# Reading the interface of a nanobody against Piscirickettsia adenosylhomocysteine nucleosidase

The starting design is a 115-residue nanobody that sits against a mostly helical patch of its target, adenosylhomocysteine nucleosidase from Piscirickettsia. All structures and binding effects here are computed predictions, so experiments might show something different.

Target: MTIAILVAMEEEVQLLKEHTTGITHEINNILFHEAKIYNQDALIVQTNIGKVNAAMATTLLIERFKPSLVINTGTAGGFHQDLTIGDIIIADKVLHNDVDVTGFGYAYGQIPGLPTHFEPDEHAKIHAEITCQQANLTYYIGTIATGDSFLSTPFLIDRAKTNINNLYAGEMEAAAVAQVCFHANVPALFIRAISDIAGTDDQEKDFSANIQTASKKYTHFISEFFKQHANPLKIKL

Starting design: QVQLQESGGGLVQAGGSLRLSCAVSGITVEDYVMYWYRQAPGKQRELVAIIGPGDFIRYADSAKGRFTISRDNTKNTVYLQMDNLKPEDTAVYYCNAHTIFEDYWGQGTQVTVSS

Predicted starting complex, target first:
Amino acid sequence: MTIAILVAMEEEVQLLKEHTTGITHEINNILFHEAKIYNQDALIVQTNIGKVNAAMATTLLIERFKPSLVINTGTAGGFHQDLTIGDIIIADKVLHNDVDVTGFGYAYGQIPGLPTHFEPDEHAKIHAEITCQQANLTYYIGTIATGDSFLSTPFLIDRAKTNINNLYAGEMEAAAVAQVCFHANVPALFIRAISDIAGTDDQEKDFSANIQTASKKYTHFISEFFKQHANPLKIKL
Amino acid sequence: QVQLQESGGGLVQAGGSLRLSCAVSGITVEDYVMYWYRQAPGKQRELVAIIGPGDFIRYADSAKGRFTISRDNTKNTVYLQMDNLKPEDTAVYYCNAHTIFEDYWGQGTQVTVSS
């Protein structure tokens, strides 16, 4: 039974690597690091940036390693007025921010033939919320929007805010991961830490300045998630 | 062997109260996320209440203000206190213990609320 943890960038994986065993697989330029976190088998996957890379990595992951749960994590831009840097977003919905087939009667973000949005595994989401509360991590539950553009221009930000209800975070991989997991019937969980706030001056510079802070938050979440869910077996004794 | 045994169901008039119990063996309820679900005839099973480690508690909208989930760690038992019962609360009530990898269910207890 293996939990896969997907992040896009080398900068996002650095703290997670403390859990690795030293065995790394490389398939089609995607890195799969074997890991063990609180005696639970894990796989840390560097997807590379963007929807196509994330989808390829997730497909290879599922076919080659057959994970029991896929957790997509990393950084994100914040879209809700209550957010500050380092806040955790637990997705209750994930959708494509850059899919618009509405001229044919589909909902914004809906790929024809698929649901209007993707949802995480309900039990994993509950456990994620408990993890945040017990670890004293500030968190919110809301929509994560995915697209192949960094949402920093007024036009892109306004489009996302106008078309997506309860929007909390924007990033570049989650809906691709969710779509692949939907097709494969693999449970998924989407956790992001806020690295920048959409619409602020120098948003790209803030992203660069805050990636380490955000990385500490989602890495802390991952460690606590495994710690809390691995311990019931030991306590039975 | 993990076992969950619900009790306390029965027939009650609308406006009345019932307390369901879920006696648990093989795991420690304090360390698990414990759930109450219900299933009315012809409907999908729906969440009612959650109690987890660190006194994490959540309620479905239909249960808020009327139902109270609790646990007694010394008896390894989870409770659902149901007050101001309505005919639409009629269902089989199930206790569930869940982790990422483990999923344990009781056999259920029938609750019937007459008008």

Residues are numbered sequentially along each chain, without an antibody scheme. Much of the binder rests on the target helix that carries H123, I126, H127, E129, I130 and Q133. From CDR2, F56 lies across I126, E129, I130 and Q133, I50 meets I126, P53 meets I130, and R58 forms a salt bridge with E129. Binder V33 touches H127 and I130, while Y35, Y37 and H98 gather around target H123. In CDR3, I100 nestles against target L69, H127, F225 and H229, and F101 against M1, I3 and Q40. Binder Y32 reaches P232 in the target's C-terminal tail.

Each variant is made from, and compared with, the best design so far, called the baseline.

1. In which direction, if any, does R58L move binding? Downward: predicted binding deteriorates. The binder's arginine pairs its positive charge with target E129, whereas the shorter, neutral leucine only grazes that glutamate. The missing salt bridge is the likely cost, and the starting design remains the baseline.

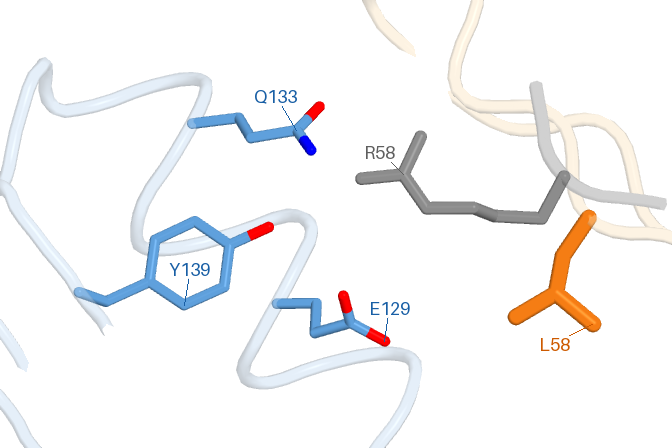
R58L is shown beside target E129, Q133 and Y139, with the old side chain in gray, the new one in orange and the target's residues in blue. Throughout, dashed lines are the polar contacts of just the one model drawn; only those that persist from model to model count as bonds in the text.

2. What is the expected effect of F56R/F101D? It is expected to diminish binding greatly. In the baseline, binder F56 covers the target helix around I126 and I130, and F101 rests on M1, I3 and Q40. With both rings exchanged for charged side chains, the binder can no longer be placed reliably. Charges plausibly suit these partly oily surfaces poorly, but the pair cannot tell us how much each contributes. Neither is kept.

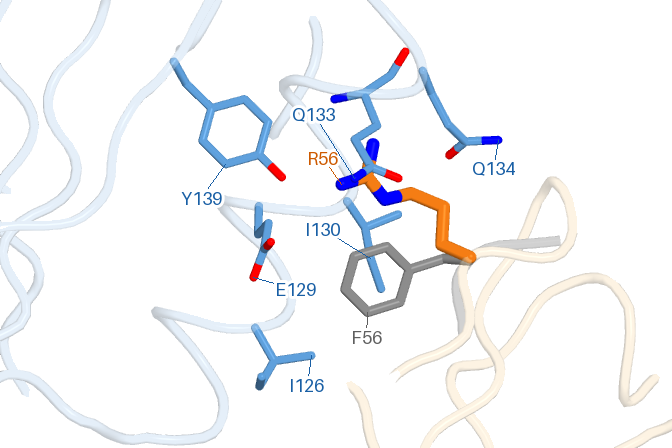
F56R is shown with the variant laid onto the earlier design's pose, near target I126, E129, I130 and Q133.

3. Will I27W/R58F let the binder engage the target more strongly? No, far less strongly, according to the prediction. Binder I27, in CDR1, has no lasting contact to give up, while R58 has its salt bridge to target E129, which phenylalanine cannot form. The variant's position is too uncertain to read new contacts from it. The lost charge is a reasonable suspect, though the bulky tryptophan may contribute, and both replacements are dropped.

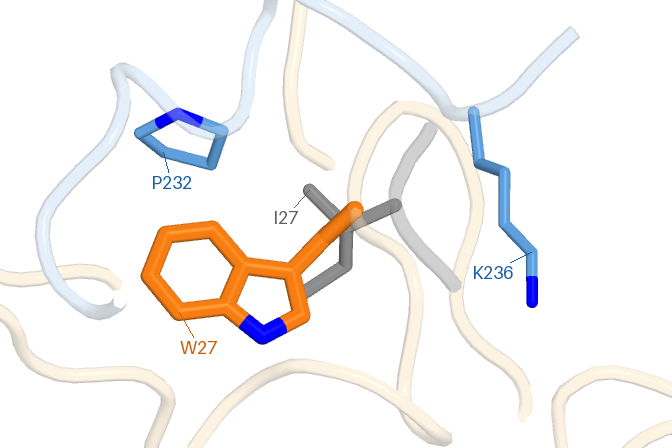
I27W is shown with target P232 and K236.

4. Does F56S raise, lower or preserve binding? It lowers predicted binding sharply. The binder's phenylalanine spreads over target I126, E129, I130 and Q133, and with serine no dependable arrangement of the complex emerges. A small polar side chain probably leaves the helix's hydrophobic surface uncovered. Because this replacement comes alone, it marks position 56 as sensitive in itself, and F56 stays.

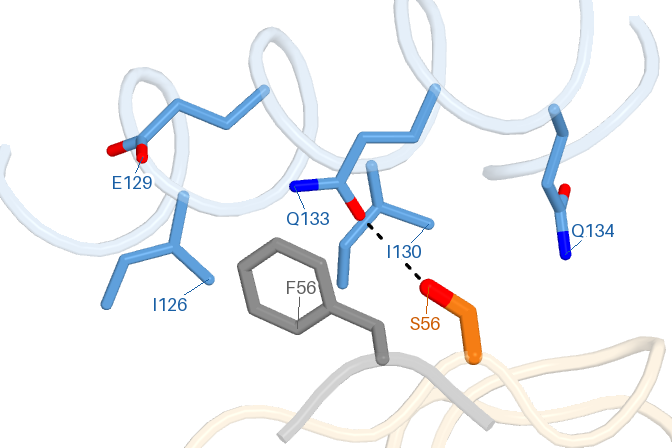
F56S is shown against target I126, E129, I130, Q133 and Q134.

5. If we swap in V33S/H98Y, does the binder hold on any differently? Yes, it is predicted to hold on better. Binder V33 presses on target H127 and I130, while the smaller S33 only brushes I130 and H229. Binder Y98 still leans on H123 but lacks the hydrogen bonds that H98 makes to H123 and H127. The whole binder shifts: Y35 now meets target I126, Y37 hydrogen-bonds to E122 and N96 to H123, and I100 leaves L69. Since the replaced residues mostly give up contacts, the gain may come from this reseating, with neither replacement separately responsible as far as we can tell. Both enter the baseline.

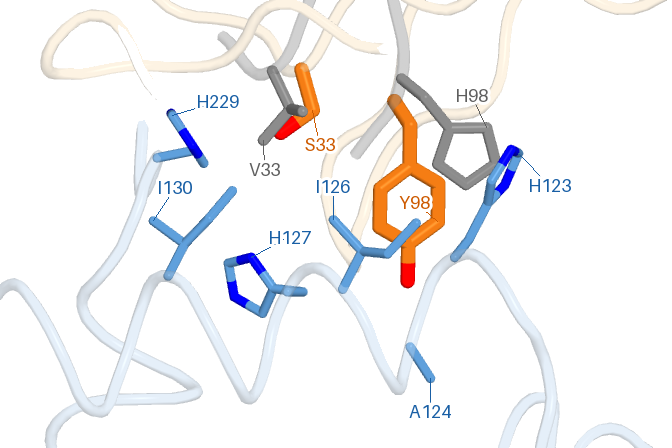
V33S and H98Y are shown among target H123, I126, H127, I130 and H229.

6. Which way, if at all, does binding move with F56I? Steeply downward, in the prediction. Baseline F56 lies on target I126, I130 and Q133, but the isoleucine variant finds no convincing seat. Being hydrophobic is apparently insufficient here, perhaps because a branched side chain cannot match the reach and flat face of a ring. The baseline is unchanged.

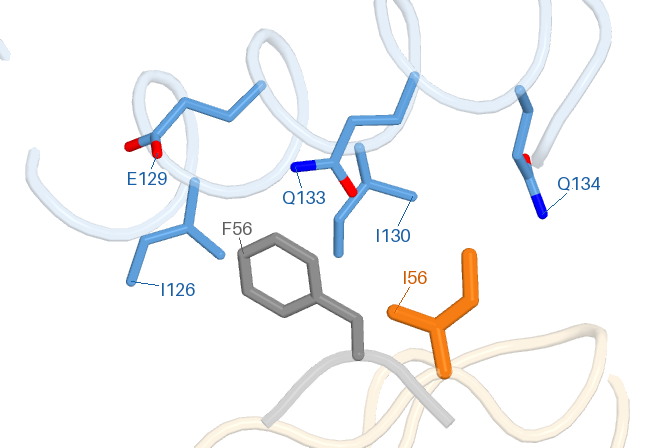
F56I is shown beside target I126, E129, I130 and Q133.

7. What effect should we expect from S33D? It is expected to enhance binding. Where the binder's serine only skims target I130 and H229, aspartate hydrogen-bonds to H127 and fits against I130. A carboxylate is a good acceptor for a histidine's ring NH, which may be why it suits this spot near two target histidines. The gain comes even though binder F56 loses touch with I126, and D33 is carried forward.

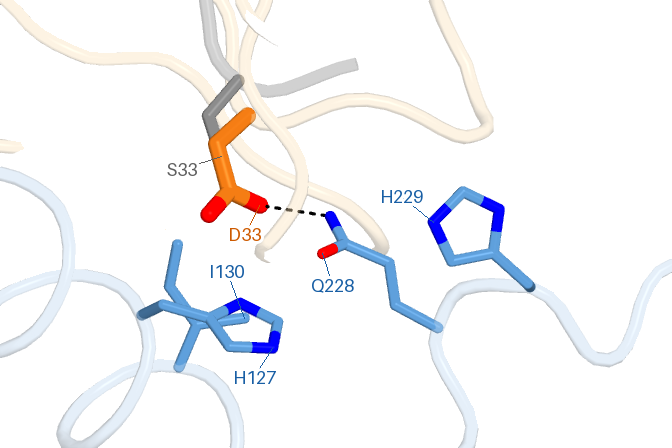
S33D is shown with target H127, I130, Q228 and H229.

8. Will R58H make the binder engage more strongly? No, its modelled binding is much weaker. Baseline R58 has both the salt bridge to target E129 and a hydrogen bond to Y139, while histidine keeps no consistent contact. Elsewhere, binder I100 gains packing and a backbone hydrogen bond with H229, but L47 leaves E122 and F101 leaves F226. Histidine is shorter and mostly uncharged at neutral pH, so it probably cannot stand in for arginine. R58 is retained.

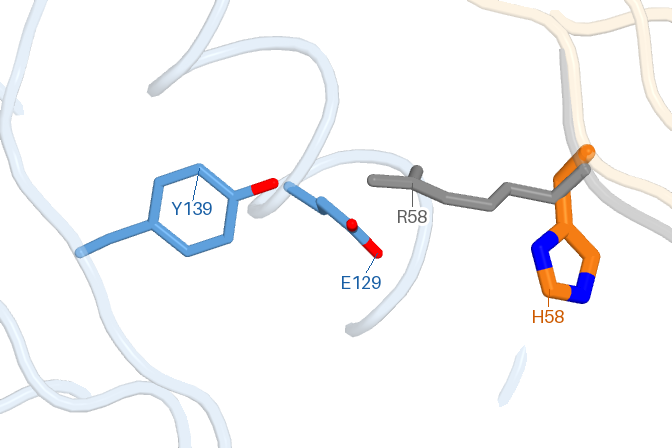
R58H is shown with target E129 and Y139.

9. Does D103N raise binding, lower it or leave it alone? It raises predicted binding. This CDR3 residue makes only glancing contact with target H123 before and after, so its own contacts do not explain the result. The visible change is in CDR1, where binder T28 now lies against target L233 and hydrogen-bonds to its backbone. Removing a negative charge may let the loops settle differently, though that is an inference. N103 joins the baseline.

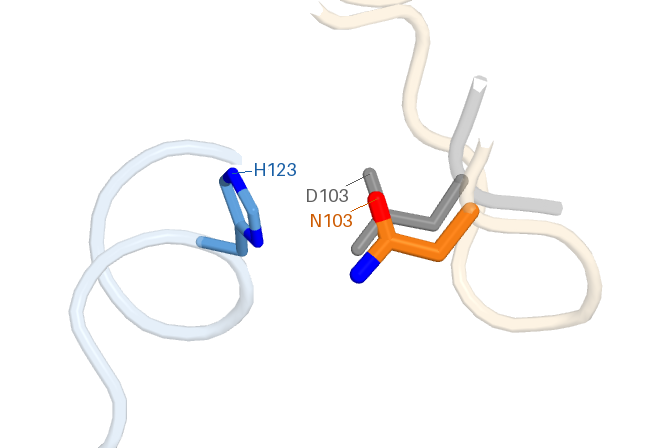
D103N is shown near target H123.

10. With F56R swapped in alone, does the binder's hold change? Yes, it is predicted to lose much of its hold. Phenylalanine contacts target E129, I130 and Q133, whereas arginine keeps only I130. Binder T28 also stops packing against L233, D33 loses its hydrogen bond to H127, and L47 parts from E122. No salt bridge appears despite the nearby E129, which suggests that this position calls for a broad nonpolar face. The baseline keeps F56.

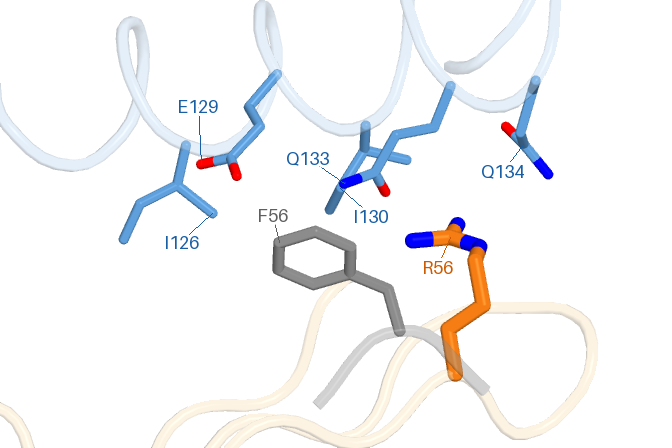
F56R is shown against target I126, E129, I130, Q133 and Q134.

11. In which direction, if any, does R58S take binding? Downward: the computed binding deteriorates. Serine makes no stable contact where arginine bridges to target E129, and new packing between binder Y37 and target E122 does not make up the difference. A small polar residue thus fares much as leucine does, pointing again to the lost charge pair. The replacement is set aside.

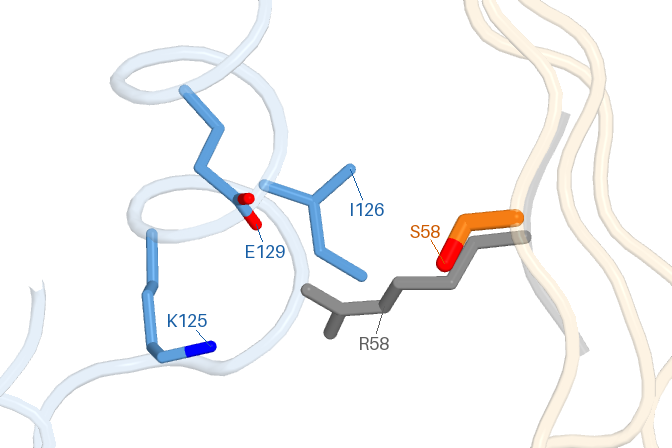
R58S is shown with target K125, I126 and E129.

12. What is F101N expected to do to binding? It is expected to have essentially no effect. The binder's phenylalanine sits among target I3, Q40, F226, H229 and A230. Asparagine instead touches M1 and I3 and hydrogen-bonds to S68 and the backbone of M1. Binder D33 and P53 gain packing with I130, and Y98 with H127, while T28 loses its links to L233. These gains and losses seem to cancel, and the baseline stands.

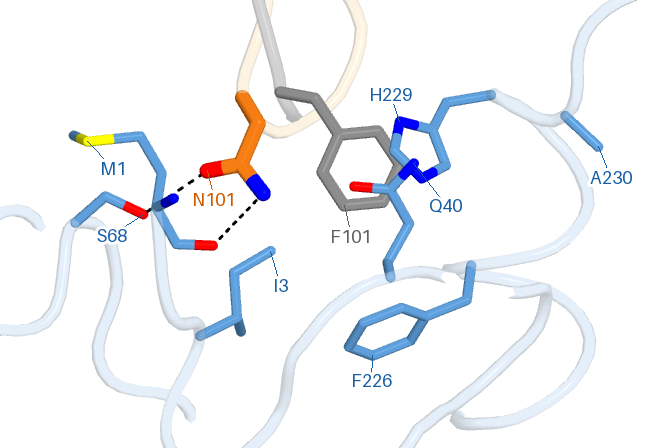
F101N is shown among target M1, I3, Q40, S68, F226 and H229.

13. Will N96D/F101Y let the binder engage more strongly? No, about as strongly, by prediction. Binder D96 hydrogen-bonds to target H123 just as N96 does. Y101 keeps Q40 and A230, gives up packing with I3, F226 and H229, and adds a hydrogen bond to the backbone of F226. Binder D33 gains contact with I130, and T28 again lets go of L233. Both replacements roughly preserve shape, which may explain the tolerance, although opposing effects could be hidden in the pair. Neither is adopted.

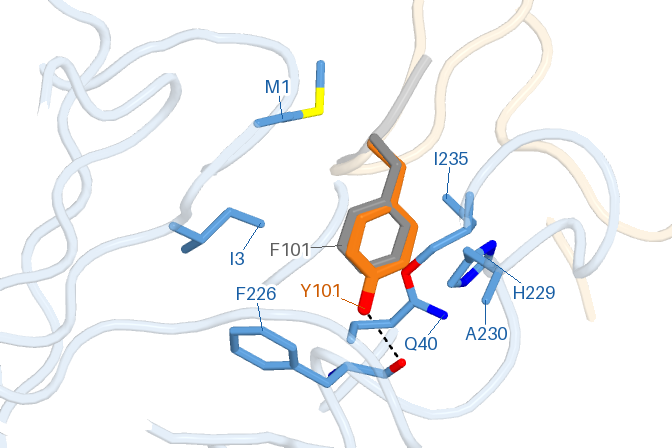
F101Y is shown among target I3, Q40, F226, H229 and A230.

14. Does D31W/Y35T raise, lower or preserve binding? It lowers the modelled binding. Binder D31 touches target P232 and hydrogen-bonds to the backbone of L233, while tryptophan lies along N231, L233 and K234 without that bond. Binder Y35 covers H123 and I126, but threonine scarcely reaches I126. Nearby, binder T28 loses part of its hold on L233, Y32 moves from P232 to K234, and D33 gains packing with H127 and I130. Either the lost ring or the rearranged tail contacts could be responsible, and the baseline keeps D31 and Y35.

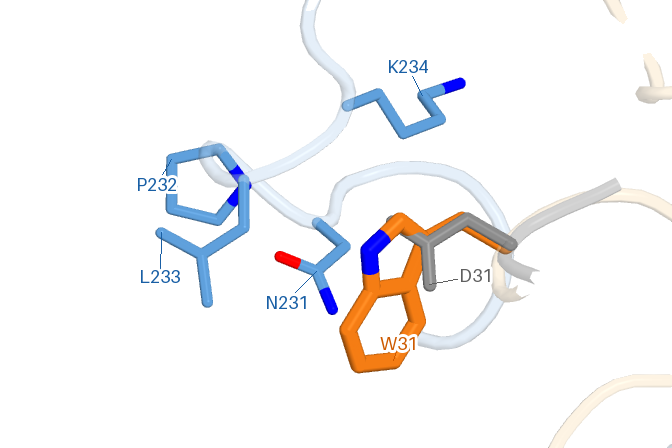
D31W is shown beside target N231, P232, L233 and K234.

15. If we swap in G26L, does the binder hold on any differently? Not really; its predicted hold is much as before. The binder's glycine lightly touches target K234 and I235, whereas leucine rests on L237 and makes a backbone-to-backbone hydrogen bond with I235. The added contacts bring no clear benefit, possibly because the end of a chain tends to be mobile and offers little anchorage. G26 stays.

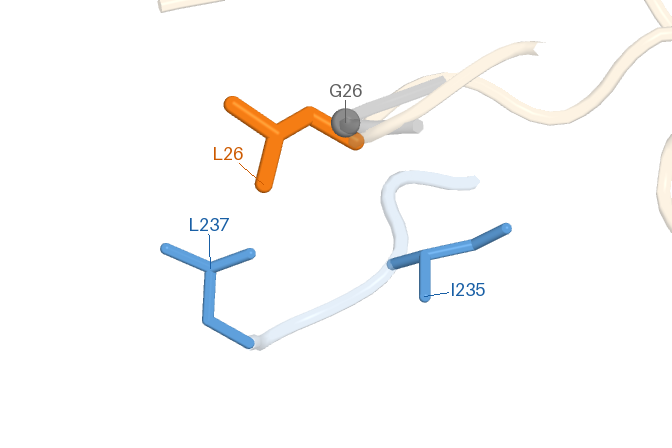
G26L is shown with target I235 and L237.

16. Which way, if at all, does R58Y move binding? Downward, and by a large predicted margin. Tyrosine cannot reproduce the arginine's salt bridge to target E129, and the variant has no trustworthy placement. Every variant with a ring at binder position 58 falls further than those with leucine or serine, hinting that rigid bulk adds to the cost of the lost charge. The baseline is unchanged.

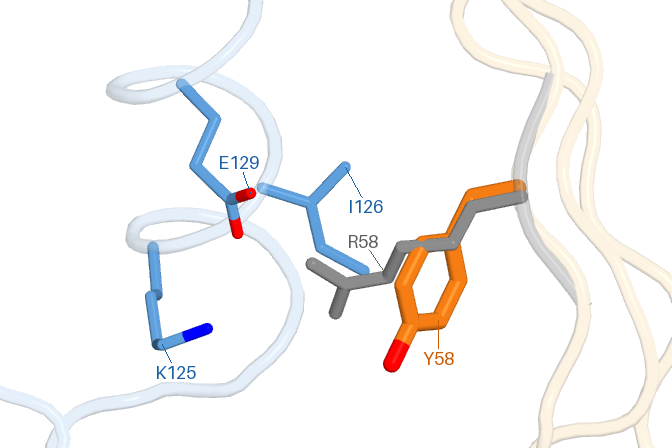
R58Y is shown with the variant laid onto the earlier design's pose, near target K125, I126 and E129.

The best design overall is variant 9, which differs from the start by V33D/H98Y/D103N. It is predicted to bind far better than the starting design, and its interface is modelled with confidence.

Final design: QVQLQESGGGLVQAGGSLRLSCAVSGITVEDYDMYWYRQAPGKQRELVAIIGPGDFIRYADSAKGRFTISRDNTKNTVYLQMDNLKPEDTAVYYCNAYTIFENYWGQGTQVTVSS

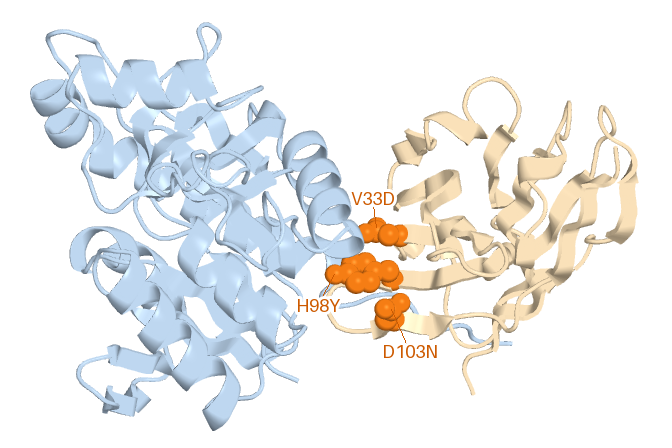
The whole final complex is shown with the target in pale blue, the binder in pale orange and the side chains that differ from the start as orange spheres.

What, then, does this target want from a binder? The predictions most clearly favor two CDR2 residues facing its helix: phenylalanine at 56, lying over target E129, I130 and Q133, and arginine at 58, paired with E129. They also favor aspartate at binder position 33, which in the final design hydrogen-bonds to target H127 and H229. Around target H123, the favored design places Y35, Y37, N96 and Y98, although none is tested alone. Neutral asparagine is preferred to aspartate at binder position 103, for reasons that remain unclear.

Binder I100 and F101 cover the patch around target I3, F226 and H229, but position 101 also accepts an asparagine that hydrogen-bonds there. CDR1 and E102 reach the target's tail, where extra contacts do not reliably improve predicted binding. The predictions argue against small, branched or charged replacements at 56, against giving up arginine at 58, especially for a ring, and against the D31W/Y35T combination.